The starting design was an 84-residue helical minibinder against an Hpt domain-containing protein from Okeania.

Target sequence: MIVEVIENIRQEVQIEGEADLVTDLIDLFIEDTPQQLLAIKEAIDNSATKTLKKSAHSLRGSSGNLGVVRLAEISAILEQKAKAGTITKAEAETLFTQLENEFIIAKSVLEELQV

Starting design: SRDREAAETVLRYLTQVLEKLEAEYRKTGSPELERLIKATREAKARAERILREGVTAETVHESKRALSDAVGGFVRFMAAERAQ

The two are predicted to dock like this:
């Protein structure tokens, strides 16, 4: 859960500028995720399976780091299916739409947590 | 420059996160922490090299991504420790 992970960062990573650290990590995620989503979309459009796997892997990692669990879960499915070569374009497009929807939700929550 | 200031800030964060990882490794001896420490040391060295050789927005973003991984890995480790 996003709220729990952000609180754990504050508790476990007690370093000078902690408030700035959390803000910096949230800003990074919000700035990077649209570009990662675009890379995934283009990989789907071009049937670029290796790129799709790489881009999904990256989004899985960045989402997991902030506790954006639904985005990380969908990214993992996409990565796994791309790696296995078992994904159709239609399946990939459905998963991509889910990624977009979950990012919109996550962005709203993360922005509310920035003070 | 703004990019240079950001890179310096990321280096300070990486240094402090590495210290926390190392301290916890001394307590637990966890192989997972050993892997995180290796990755975080490499990220710190890259950040130091960037500051010596020239900072760009792209290299700052790369350093920030490495920082996010170090923090995320540490927090996930600590959460798993509490669950056991």
């Amino acid at each position: 859960m996003i709220v729990e992970v952000i609180e754990n960062i504050r508790q476990e990573v007690q370093i000078e500028g902690e408030a700035d650290l959390v803000t910096d990590l949230i800003d990074l995620f919000i700035e990077d995720t649209p570009q990662q989503l675009l890379a995934i979309k283009e990989a789907i459009d071009n049937s670029a399976t290796k790129t799709l796997k790489k881009s999904a892997h990256s989004l899985r990692g960045s989402s997991g780091n902030l506790g954006v669990v639904r985005l990380a879960e969908i990214s993992a499915i996409l990565e796994q299916k791309a790696k296995a070569g078992t994904i159709t374009k239609a399946e990939a497009e459905t998963l991509f739409t889910q990624l977009e929807n979950e990012f919109i939700i996550a962005k709203s929550v993360l922005e509310e947590l920035q003070v | 420059s703004r990019d240079r200031e950001a890179a310096e800030t990321v280096l300070r964060y990486l240094t402090q996160v590495l210290e926390k990882l190392e301290a916890e490794y001394r307590k637990t001896g966890s192989p997972e922490l050993e892997r995180l420490i290796k990755a975080t040391r490499e990220a710190k060295a890259r950040a130091e090299r960037i500051l010596r050789e020239g900072v760009t927005a792209e290299t700052v973003h790369e350093s920030k991504r490495a920082l996010s991984d170090a923090v995320g890995g540490f927090v996930r480790f600590m959460a798993a420790e509490r669950a056991q």

The binder sat on the target through its first and third helices. On helix 1, Y13, Q16 and K20 met the target's V13 to E16 stretch and L21. On helix 3, L67, V71 and V75 covered a hydrophobic patch formed by the target's I9, L21 and L25, while S68, D69 and R76 hydrogen-bonded to its N65. The binder's R65 and R82 made salt bridges with the target's D32 and E12, respectively. All structures and binding effects here were computed rather than measured, and may be mistaken.

## Y13M+G72W

Y13M+G72W was predicted to be severely damaging compared with the starting design. Methionine kept the tyrosine's packing on target I15 and L21. On helix 3, G72 had only grazed target N65, whereas tryptophan reached V5, I9, L25, N65 and L66. However, binder S68 lost its hydrogen bonds to N65 and binder K64 left L28. The large ring may have wedged the helix away, though neither mutation was tested alone.

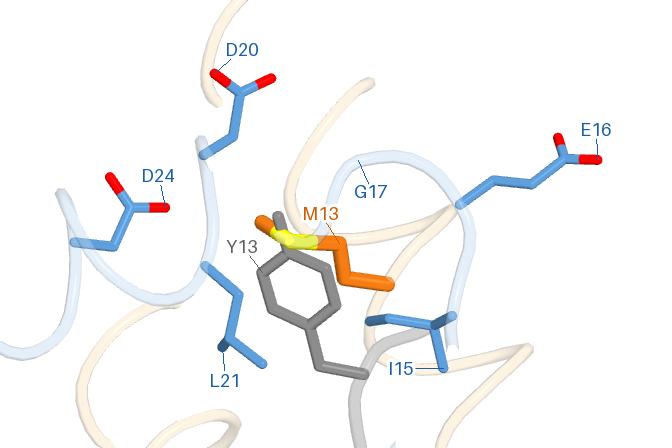
Y13M near target I15, L21 and D24, with the old side chain gray, the new one orange and target residues blue. These views use one predicted model apiece and draw its polar contacts as dashes; the text follows the consensus of the predictions, so the two can differ.

## Y13L

The Y13L mutant was a poorer predicted binder than the start. Leucine kept contact with target L21, but exchanged I15 for the acidic D24, a less natural partner for a hydrocarbon side chain. Binder Q16 also lost its hydrogen bond to the target's E16 backbone and rested against E18. Leucine probably filled this site less well than the longer aromatic ring.

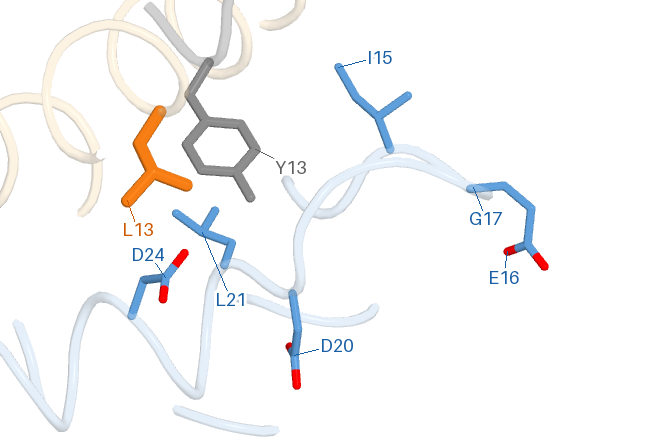
Y13L beside target I15, L21 and D24.

## R65T

R65T was predicted to be tolerated, scoring about level with the start, and was not kept. The helix 3 arginine had formed a salt bridge with target D32, while the short threonine hardly reached D32 or L28. Either that bridge contributed little, as is common for exposed charge pairs, or a new one between binder R12 and target E18 made up for it.

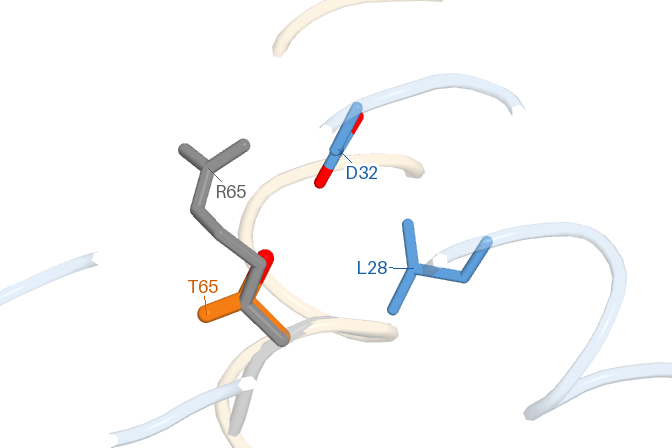
R65T with target L28 and D32.

## Y13M+V71Y

Combining Y13M with V71Y gave a much poorer predicted binder. This time methionine left target I15 and lay against L21, D24, L25 and L28. Tyrosine at 71 retained the valine's contacts with target I9 and L25 and added N65 and L66. Binder R12 paired with target D24 and binder H61 met Q36 and S58, while Q16 lost its backbone hydrogen bond. The extra bulk may have forced a less comfortable fit, but the two effects could not be separated.

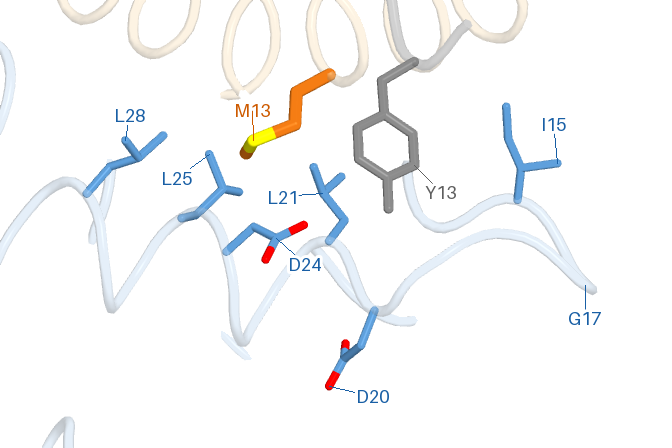
Y13M among target I15, L21, D24, L25 and L28.

## S68T

For S68T, the prediction was heavy damage. The serine on helix 3 had hydrogen-bonded to target N65 through both its side chain and its backbone, whereas threonine merely rested against it. Binder Q16 lost its bond to the E16 backbone too. Threonine also has a hydroxyl, so the added methyl group probably spoiled the close approach that the bonds to N65 required.

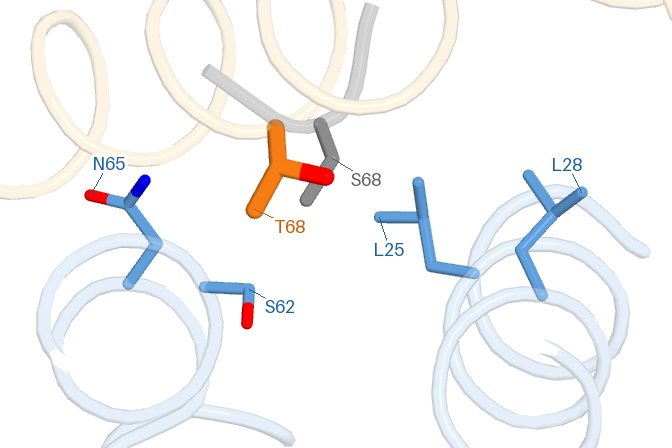
S68T surrounded by target L25, L28, S62 and N65.

## F74P

F74P made the design a far poorer predicted binder. Phenylalanine had lain against target E12, and proline found no lasting partner. Binder V71 lost target L25 and K20 lost V13, although R12 and Y13 picked up contacts along the target's V13 to E18 stretch. Proline cannot donate a backbone hydrogen bond, so it likely distorted helix 3 as well as removing the ring.

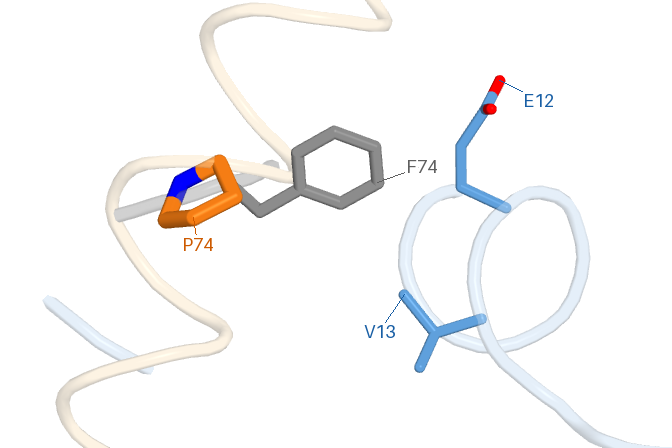
F74P opposite target E12 and V13.

## D69L

D69L was predicted to be damaging. The aspartate on helix 3 had accepted a hydrogen bond from target N65, which leucine could not do and scarcely approached. The neighbouring binder S68 also lost its backbone bond to N65, suggesting that the polar contacts around this asparagine supported one another.

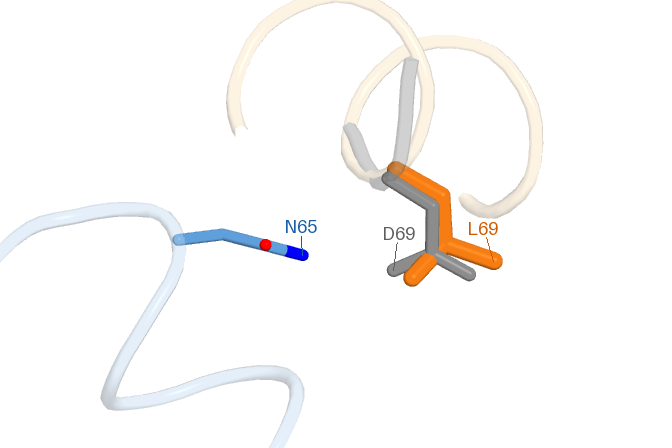
D69L next to target N65.

## K20N

With K20N, the design became a much poorer predicted binder. The helix 1 lysine had stretched across target V13 and Q14 and hydrogen-bonded to the Q14 backbone. Asparagine bonded to the E12 backbone instead, and the binder shifted on the target, separating its Q16 from E16 and its M78 from E12. The shorter, neutral side chain may have been unable to reach the target backbone without disturbing the fit.

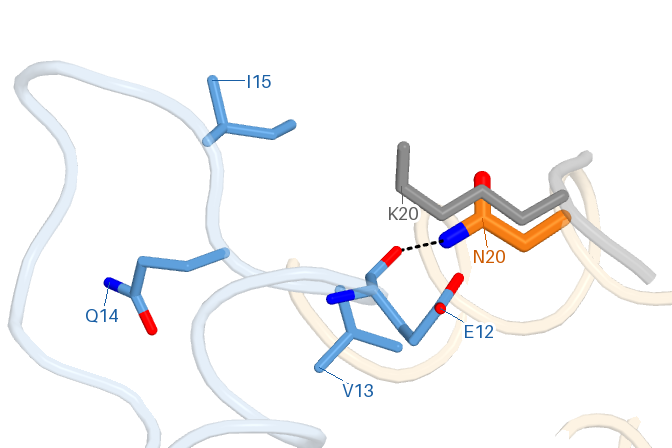
K20N alongside target E12, V13, Q14 and I15.

## Y13F+S68H

The pair Y13F+S68H was predicted to be strongly damaging. Phenylalanine preserved the packing on target I15 and L21 and added G17, and binder V71 gained L21. Histidine pressed against target L25, L28 and N65, but made neither of the serine's hydrogen bonds. The resemblance to S68T points toward position 68, although a cost from removing the tyrosine hydroxyl could not be excluded.

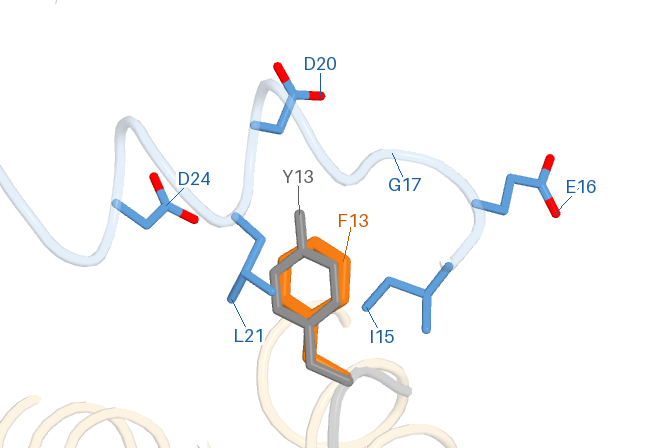
Y13F near target I15, G17 and L21.

## K20R+D69A

K20R+D69A was a far poorer predicted binder, and could not be placed on the target with confidence. No new contacts could therefore be read. Alanine removed the carboxylate that had bonded to target N65, and arginine altered the side chain that had met V13 and Q14. Either change, or both, may have been responsible.

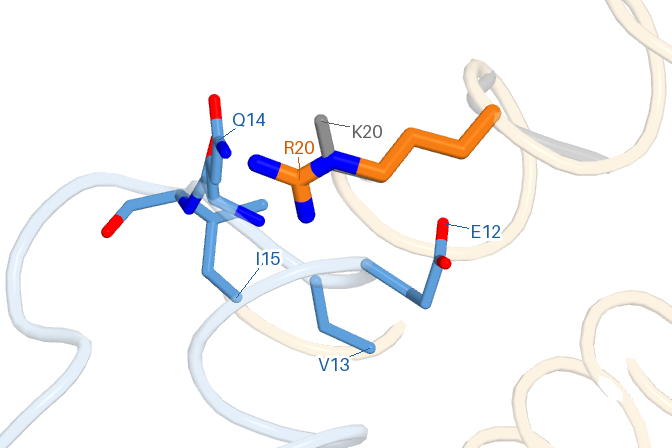
K20R by target V13 and Q14, with the mutant laid onto the earlier design's pose.

## T9S

T9S was predicted to be advantageous, and replaced the start as the best design so far. The helix 1 threonine had only brushed target D24, and serine lay just as lightly against E18 and A19. The clearer changes were nearby: binder R12 packed against target E18 and formed a salt bridge with it, and Y13 gained V13. These came despite losing the contacts of binder Q16 with the E16 backbone, K20 with V13 and M78 with E12. Dropping a methyl group may have let helix 1 settle differently against the target's loop.

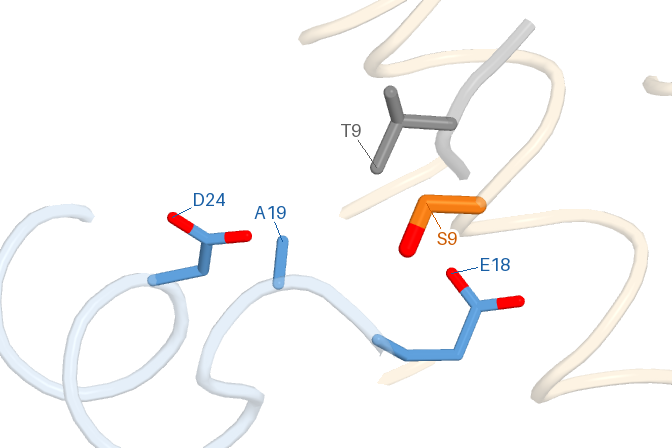
T9S with target E18, A19 and D24.

## R12S

Added to the T9S design, R12S gave a poorer predicted binder. Serine had no stable target contact, so the arginine's packing and salt bridge with E18 disappeared. Binder Y13 let go of target V13 and Q14, while Q16 and K20 returned to the backbone bonds they had made at the start. The long, positive side chain thus appeared to help hold helix 1 in its new arrangement.

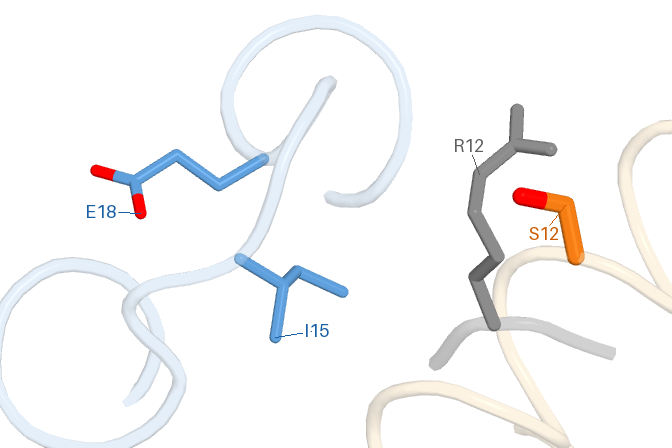
R12S facing target I15 and E18.

## K64F

K64F was predicted to be damaging relative to the T9S design. The helix 3 lysine had packed on target L28, and phenylalanine touched both L28 and D24. Binder Y13 turned from target V13 and Q14 to hydrogen-bond with D24, while Q16 and K20 recovered earlier contacts. Replacing a positive charge with a ring beside an acidic residue may have been unfavorable, as may the rearrangement of helix 1.

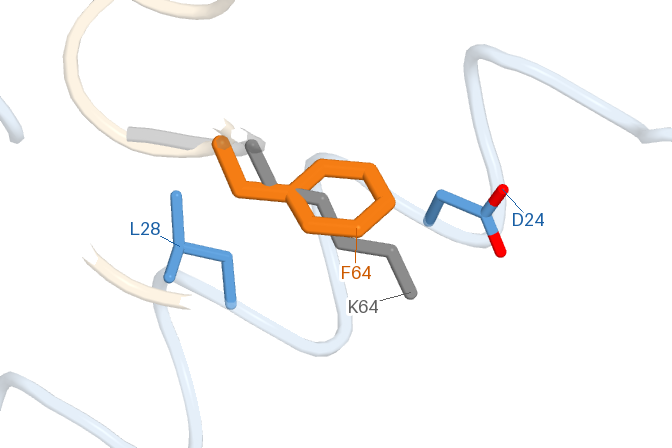
K64F against target D24 and L28.

## H61R+R65P

H61R+R65P produced a much poorer predicted binder than the T9S design, with no reliable placement on the target. Both original residues had rested on target L28 and engaged D32, histidine by a hydrogen bond and arginine by a salt bridge. Since threonine had earlier been tolerated at 65, disruption of helix 3 by proline seems likelier than the lost charge as a cause. The share of H61R remained unknown.

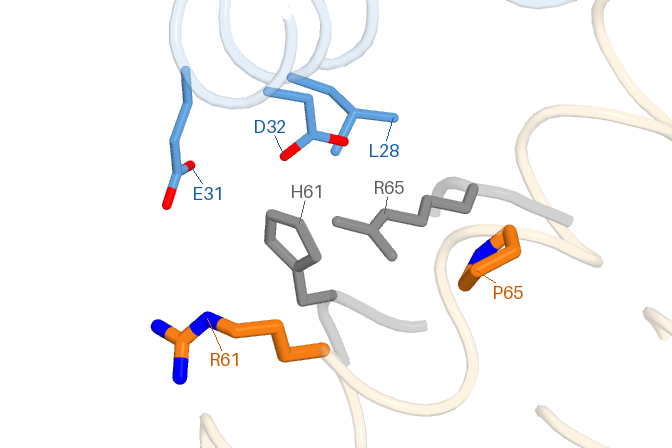
H61R+R65P near target L28, E31 and D32, with the mutant laid onto the earlier design's pose.

## S68N

The prediction for S68N, also made on the T9S design, was severe damage. Asparagine packed on target L25 and N65 without reproducing the serine's hydrogen bonds, and binder R65 lost its contact with L28. Like threonine and histidine, it was polar but larger than serine, which suggests that polarity could not compensate for extra size here.

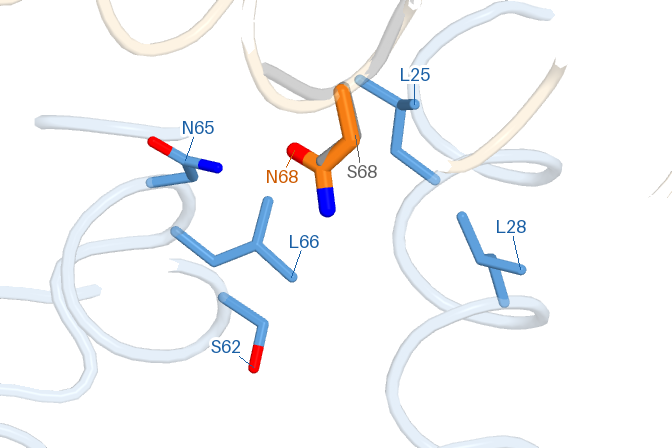
S68N among target L25, L28, S62 and N65.

## A45R+I50Y

A45R+I50Y was predicted to be advantageous over the T9S design and was kept. Both positions lay on helix 2, and neither had a persistent target contact before or after mutation, so the contacts did not explain the gain. An effect on the binder's own fold was possible, and neither mutation could be credited individually.

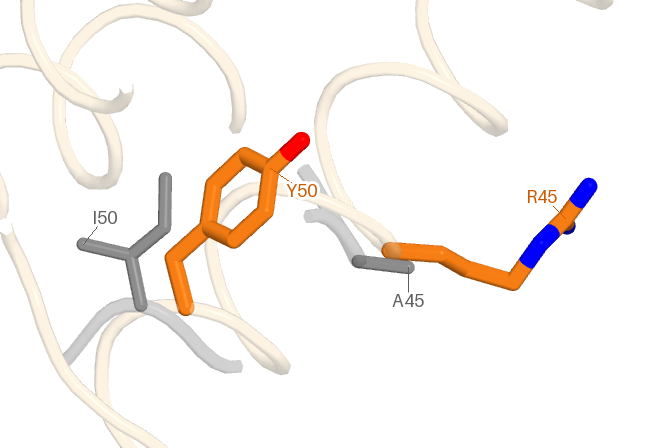
A45R+I50Y, with no target residue close enough to be drawn.

## The resulting design

The best design overall carried T9S+A45R+I50Y. It was a far better predicted binder than the start, with a confidently modelled interface.

Final design: SRDREAAESVLRYLTQVLEKLEAEYRKTGSPELERLIKATREAKRRAERYLREGVTAETVHESKRALSDAVGGFVRFMAAERAQ

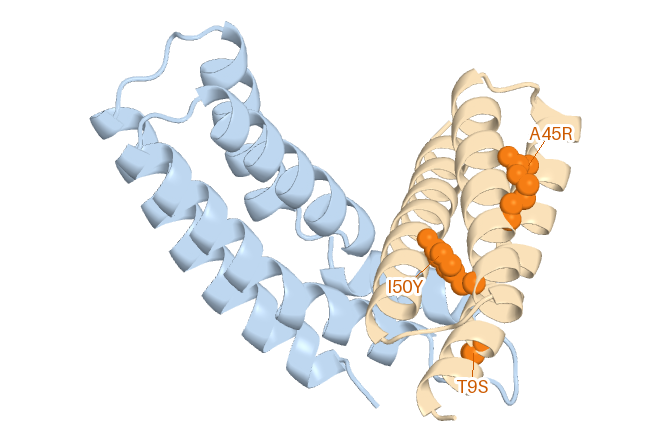
The whole final complex, with the target pale blue, the binder pale orange and the side chains that differ from the start as orange spheres.

## What the target wants

On helix 3, the predictions favored a close fit around target N65, with serine at binder position 68 and a hydrogen-bond acceptor such as aspartate at 69, joined by the unmutated R76. Beside them, binder L67, V71, F74 and V75 covered the target's hydrophobic V5, I9, V13, L21 and L25. Lysine was preferred to phenylalanine at 64, whereas the salt bridge from 65 appeared dispensable.

On helix 1, the predictions favored a small serine at 9 and arginine at 12, both of which ended up engaging target E18. They also favored lysine at 20, reaching the target backbone, and tyrosine at 13, which in the final design packed from target V13 to L21 and hydrogen-bonded to Q14 and the I15 and A19 backbone.

The changes to avoid, on these predictions, were larger residues at 68, nonpolar ones at 69 and proline within helix 3. Bulky aromatics at 71 or 72 were also suspect, though tested only alongside Y13M. Touching more of the target did not in itself improve predicted binding, especially when the hydrogen bonds to its N65 were lost.